A protein surface built from short stretches of helix and loop, with many aromatic and aliphatic side chains and few charges, poses a particular chemical problem: a binder must cover the nonpolar groups closely without stranding the polar backbone between them. Here that surface belonged to a YgjP-like metallopeptidase domain-containing protein from Johnsonella ignava, and the binder was a nanobody.

Target sequence, possibly a single domain: MSKYNETEFIKLDSFYTKDIIYGWIHGTGGVLFRQKLSRWANIMGVHFNRACVKDLSSRWGSCSSNKNLNFCCKIFLLPESLADYIMVHELAHLRYLNHSQKFWDMVSTYIPDYKQRRNELKKYI

Starting nanobody: QVQLVESGGGLVQAGDSLRLSCAASGRTDDINFMGWFRQAPGKERERVASILRNLGAPDYADSVKGRFTISRDNAKRTLYLQMNTLKPEDTAVYYCAAILRLKGFYWGQGTQVTVSS

Predicted starting complex, target first:
Amino acid sequence: MSKYNETEFIKLDSFYTKDIIYGWIHGTGGVLFRQKLSRWANIMGVHFNRACVKDLSSRWGSCSSNKNLNFCCKIFLLPESLADYIMVHELAHLRYLNHSQKFWDMVSTYIPDYKQRRNELKKYI
Amino acid sequence: QVQLVESGGGLVQAGDSLRLSCAASGRTDDINFMGWFRQAPGKERERVASILRNLGAPDYADSVKGRFTISRDNAKRTLYLQMNTLKPEDTAVYYCAAILRLKGFYWGQGTQVTVSS
């Protein structure tokens, strides 16, 4: 069951940034994000149980052994190419939980330039 | 850094339209977000409309849905707010805002919109 996570409001740099993200999570942005995530899952041939958007302090996303995905709410502010990389990365964990060669082979199949995108993400903390 | 300059405010009557502009200069390639906020006397500043660089779909406060339209001209580095069917409760100082690299939150100086009944 996907839970609505109002208590996981963003640890962002300002009150106004929190307000912006809240509007997007509960409106059009949340819908578009879930549609894009489902489209990637279909392309990659994987299935997830739940996907939630939360205020994660130390990572862009996670995948549990129960196929539950979590994404940092700041993903709404990233360029599309970086958000795509994060989605593909977490979806690949549905098949390979560790960062094995098979995991990276899967990521590279769908995002051949993933190394460049990973480096670019460093500019965003 | 980025500089934001609003224009297009004024005194109008209920039912009228106005178009606000926000010209952005400086390091505009790093902008992840732009939006319009407003602040009425004695009230807190509130989000009116916003648009993310890469999602395309705008987001609006419930109080302005169907009346206001946000748009962006990337070539002119300008954000617009088309305000139709204005009401006295829309009276406020309107601010343009931007977020750079998920860190810097920048405000313009604001433009006054006054709607008389």

Nothing was measured in the laboratory; every structure and outcome was computed. Numbering runs sequentially along each chain, not by an antibody scheme. Mutated residues belong to the binder and their contact partners to the target, and the parent sequence is the best design at each step.

## Step 1

N54S/L102G/K103F altered CDR2 and CDR3 of the starting nanobody, which had no reliable pose from which to read contacts. Judged against the parent sequence, predicted binding was essentially unchanged, and the mutations were dropped. S54 hydrogen-bonded to the backbone of target F76 and L78, F103 lay against K74, L77 and Y124, and G102 made no steady contact. These contacts did not explain the lack of gain.

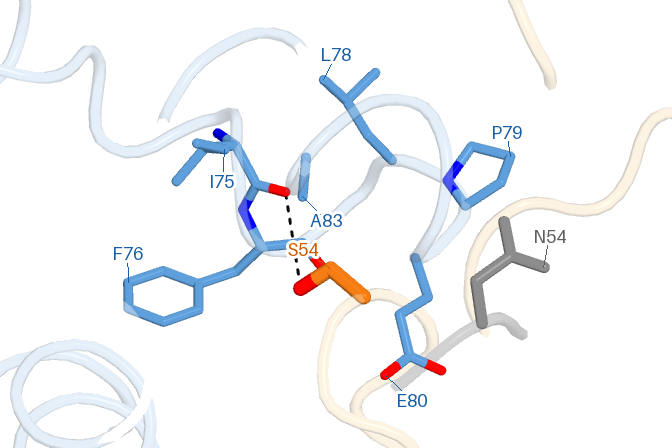
N54S near target F76 and L78, with the old binder laid onto the new pose; in close-ups, old side chains are gray, new ones orange and target residues blue. Only one of the repeated predictions is pictured each time, with dashes for its possible hydrogen bonds; the discussion ignores those that don't recur across predictions.

## Step 2

L55M/P58Y changed two CDR2 residues whose original contacts were likewise undefined. Under these mutations, modelled binding was better, and the variant became the parent sequence. M55 settled against target L32, F33 and F76, while Y58 only grazed W24 and T28. Flexible methionine may have suited that nonpolar patch, or removing proline may have freed the loop.

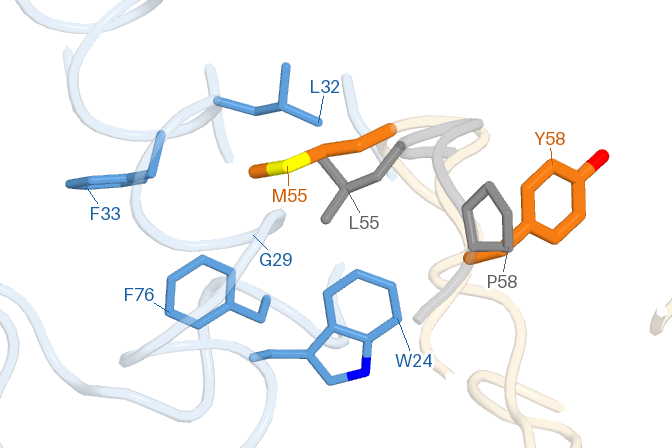
L55M/P58Y with target W24, L32, F33 and F76.

## Step 3

I51T/M55F replaced I51, which brushed target W24, and M55, which rested on L32, F33 and F76. The pair was predicted to be neutral and was not kept. T51 had no stable partner. F55 retained the methionine's partners and added target K36, but binder N54 lost its hydrogen bond to the F76 backbone, so gain and loss may have cancelled.

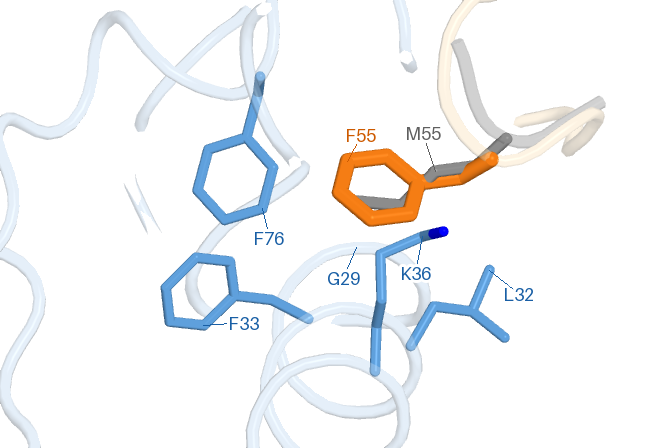
M55F with target L32, F33, K36 and F76.

## Step 4

F33S/I99L/Y106N changed F33 in CDR1, which covered target I20 and L77, and two CDR3 residues: I99, against T17 and L77, and Y106, which had no steady contact. Computed binding was sharply down, and the parent sequence stood. The variant could not be placed reliably. Losing nonpolar cover around target L77 was a plausible cause, although no mutation was tested alone.

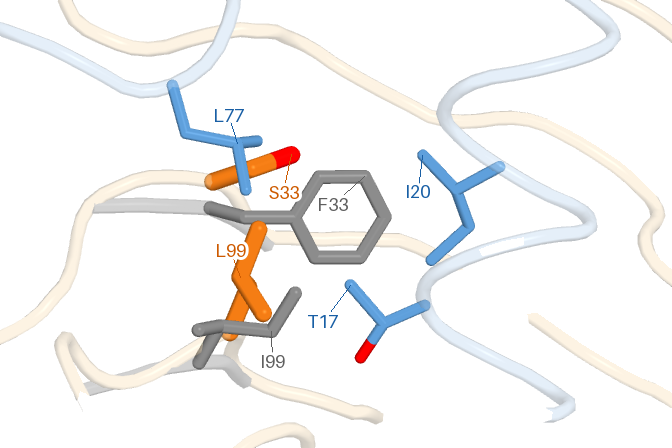
F33S/I99L laid onto the parent pose, with target T17, I20 and L77.

## Step 5

N54R/L102G/F105L replaced three contacting residues. N54 had hydrogen-bonded to the backbone of target I75, F76 and L78; L102 had touched W60, L77, L78 and Y124; and F105 had covered Y16 and I20. Introducing the mutations lowered predicted affinity, and they were discarded. No dependable pose emerged. Arginine probably could not reproduce asparagine's short-range bonds, and glycine offered no side chain for packing.

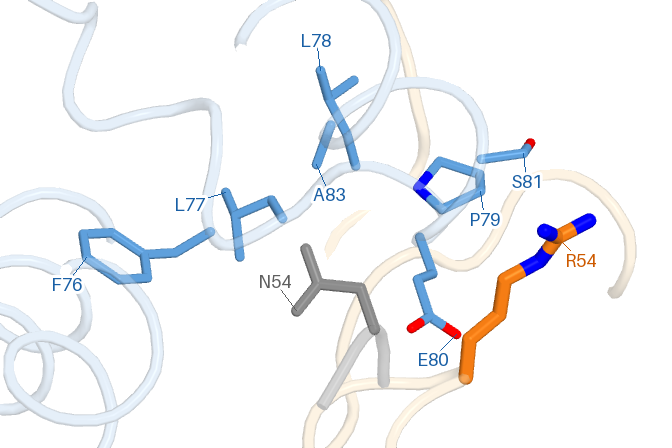
N54R laid onto the parent pose, with target F76, L78 and E80.

## Step 6

M55S/D59W exchanged the methionine on target L32, F33 and F76 and the aspartate beside W24. Relative to the parent sequence, which was retained, expected binding was greatly diminished. The pose became uncertain. Serine may have been too small and polar for the patch, or tryptophan too bulky beside target W24.

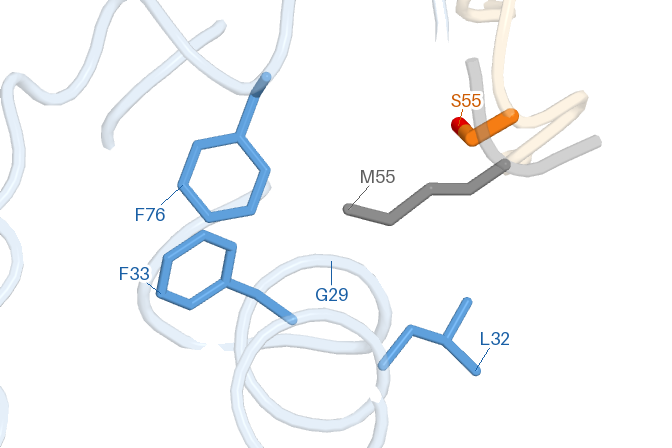
M55S laid onto the parent pose, with target L32, F33 and F76.

## Step 7

L52S/K103H/F105L altered L52, on target W24 and F76; K103, which had no steady partner; and F105, on Y16 and I20. Modelled binding was about the same, so the parent sequence stayed. S52 kept only F76 and L105 only Y16, while H103 hydrogen-bonded to the target K123 backbone. Binder Y58 gained a backbone hydrogen bond to target T28, but binder R101 approached the like-charged K123. New bonds may have balanced lost packing and repulsion.

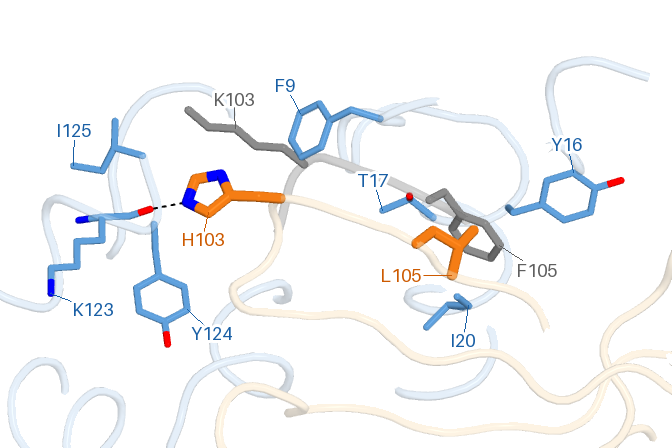
K103H/F105L with target Y16, I20 and K123.

## Step 8

S50F/I99V/L102I changed S50, which grazed target W24; I99, on T17 and L77; and L102, on W60, L77, L78 and Y124. The variant was predicted to be a worse binder and was set aside. With no reliable pose, the cause was unclear: phenylalanine might have crowded target W24, or the reshaped aliphatic residues might have fitted L77 less well.

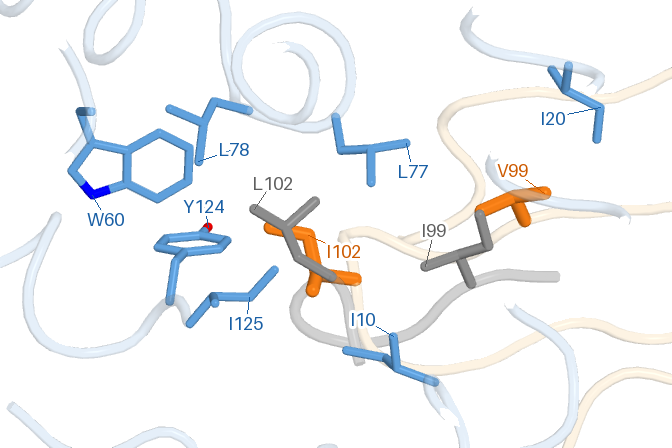
I99V/L102I laid onto the parent pose, with target W60, L77 and Y124.

## Step 9

F105H/Y106E replaced adjacent CDR3 aromatics, of which only F105 steadily touched the target, at Y16 and I20. Predicted binding fell steeply, and neither mutation was kept. No pose could be trusted. The more polar histidine may have suited that patch poorly, although an indirect effect of glutamate was also possible.

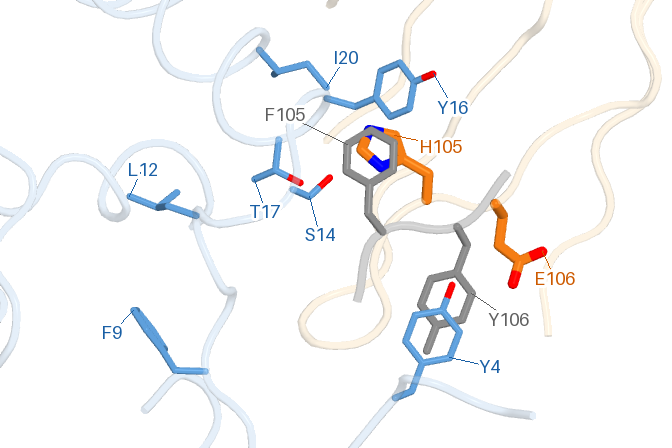
F105H/Y106E with target Y16, T17 and I20.

## Step 10

L52S/M55F/F105L recombined earlier mutations at residues touching target W24 and F76 (L52), L32, F33 and F76 (M55), and Y16 and I20 (F105). Introducing them raised predicted affinity, and all three were carried forward. The pose shifted: F55 met target F33, K36, I75, F76 and M87, S52 touched W24 and F76, and L105 stayed on Y16. Binder M34, S50 and R53 gained packing, while binder N32, F33 and N54 each lost a contact. These mutations had appeared in neutral variants in steps 3 and 7, so the benefit probably depended on their combination and the new pose.

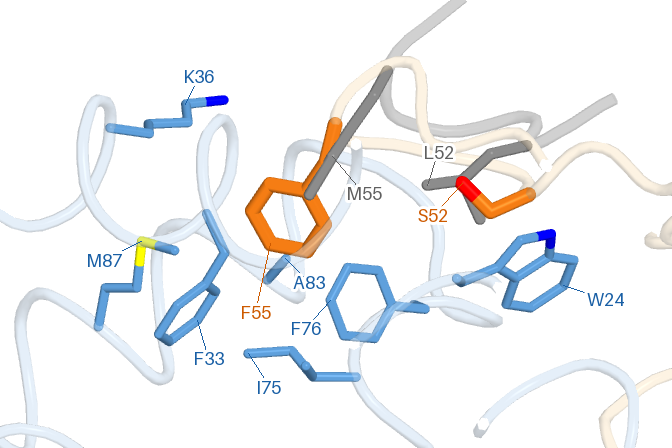
L52S/M55F with target W24, F33, I75, F76 and M87.

## Step 11

A57G/D59A trimmed two CDR2 residues, A57 on target W24 and F76, and D59, now on G23. Compared with the parent sequence, the pair conferred improved computed binding and was adopted. Both new residues only skimmed the target around W24. However, binder F33 gained packing on target I20 and W24, and binder N32 on L77, while binder M34 and S50 lost contacts. Smaller side chains may have let CDR1 settle closer.

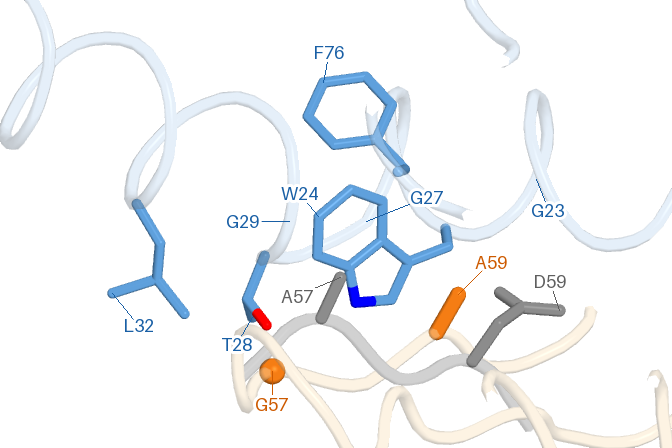
A57G/D59A with target G23, W24, G27 and T28.

## Step 12

R53L/R101S/K103H replaced three basic residues. R101 had hydrogen-bonded to and lain against target Y124, whereas R53 and K103 had no steady partners. Under these mutations, predicted binding was better, and the variant became the parent sequence. S101 hydrogen-bonded to the target L77 backbone; L53 and H103 made no lasting contact. The new bond, or less positive charge near target K123, could have been responsible.

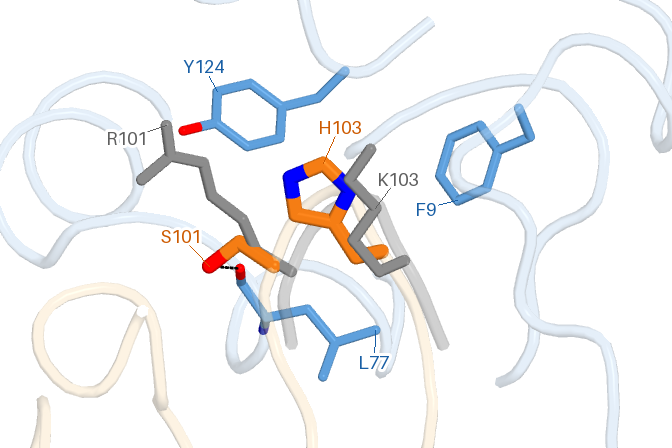
R101S/K103H with target F9, L77 and Y124.

## Step 13

F55L/A59D changed F55, by now on target W24, F76, E80 and A83, and A59, which skimmed G23, W24 and G27. The variant was expected to be a worse binder and was not retained. L55 reached only W24 and F76, and D59 pressed against G23 and W24. Leucine's shorter reach or the cost of partly burying a carboxylate could have accounted for the decline.

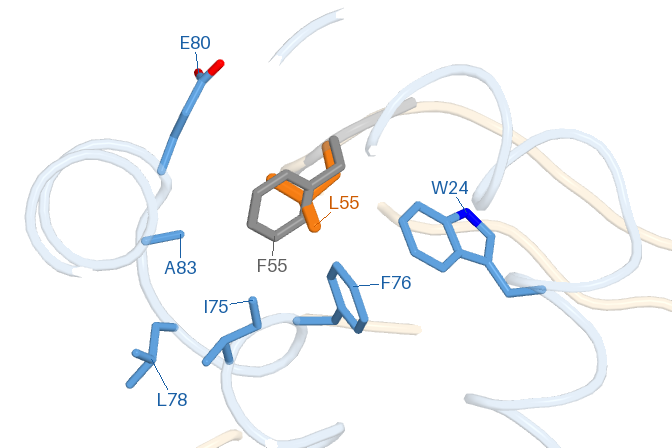
F55L with target W24, F76, E80 and A83.

## Step 14

F55L/Y58P/I99A replaced the same phenylalanine along with Y58, which lay on target T28 and bonded to it twice through its backbone, and I99, on T17, I20 and L77. Modelled binding was far down, and the parent sequence stood. L55 again lost E80 and A83, A99 only brushed L77, and P58 kept one bond to T28, consistent with proline's missing amide hydrogen. The steeper fall than in step 13 suggested a cost from Y58P, I99A or both, despite new contacts from binder S50 and G57.

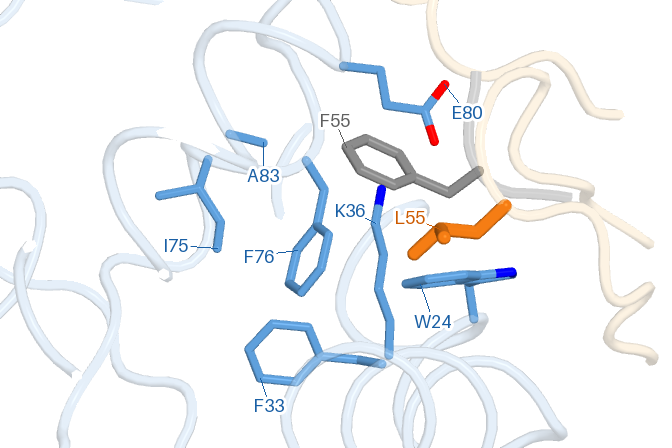
F55L with target W24, F33, F76 and A83.

## Step 15

S52L/S101R restored two original residues in place of S52, on target W24, and S101, bonded to the L77 backbone. Introducing them greatly lowered predicted affinity, and they were rejected. L52 touched W24 and F76, and R101 lay on P79 and Y124 without the backbone bond. Binder F33, R47 and F55 lost packing on target F76, D19 and E80, respectively, suggesting that the larger side chains disturbed the surrounding fit.

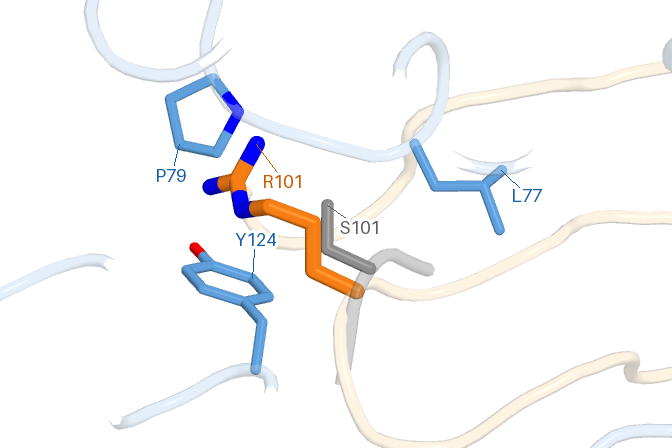
S101R with target L77, P79 and Y124.

## The final design

The best design came from step 12. It carried L52S/R53L/L55F/A57G/P58Y/D59A/R101S/K103H/F105L and was predicted to bind far better than the start, with a confidently modelled interface.

Final nanobody: QVQLVESGGGLVQAGDSLRLSCAASGRTDDINFMGWFRQAPGKERERVASISLNFGGYAYADSVKGRFTISRDNAKRTLYLQMNTLKPEDTAVYYCAAILSLHGLYWGQGTQVTVSS

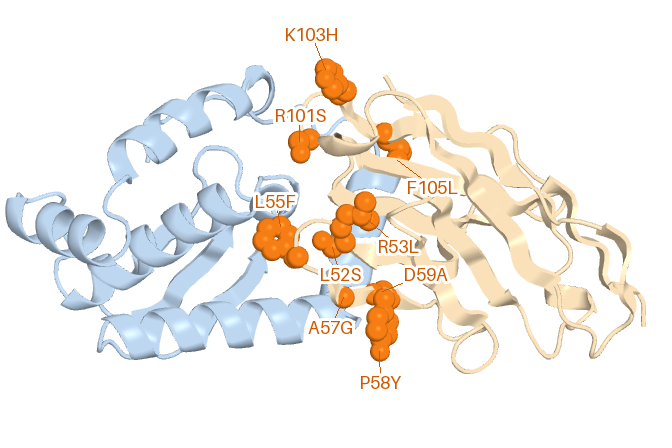
The final complex, with the target pale blue, the binder pale orange and side chains that differ from the start as orange spheres.

The predictions favored a nonpolar core, with binder F33 and I99 covering target I20 and L77, and an aromatic residue at binder position 55 spanning W24, F76, E80 and A83. Binder L102 covered target Y124, while L105 and framework F37, R45 and W107 surrounded target Y16. Polar contacts relied largely on backbone groups: binder N32 and S101 bonded to target L77, N54 to L78, G56 to W24 and Y58 to T28. Framework R47 added a salt bridge to target D19.

In the final pose, the predictions also favored small residues at binder positions 52, 57, 59 and 101. They disfavored variants with polar replacements at 33, 55 or 105, substitutions of I99, proline at 58, or restored bulk at 52 and 101. Because mutations always came in groups, these preferences for single positions remained inferences.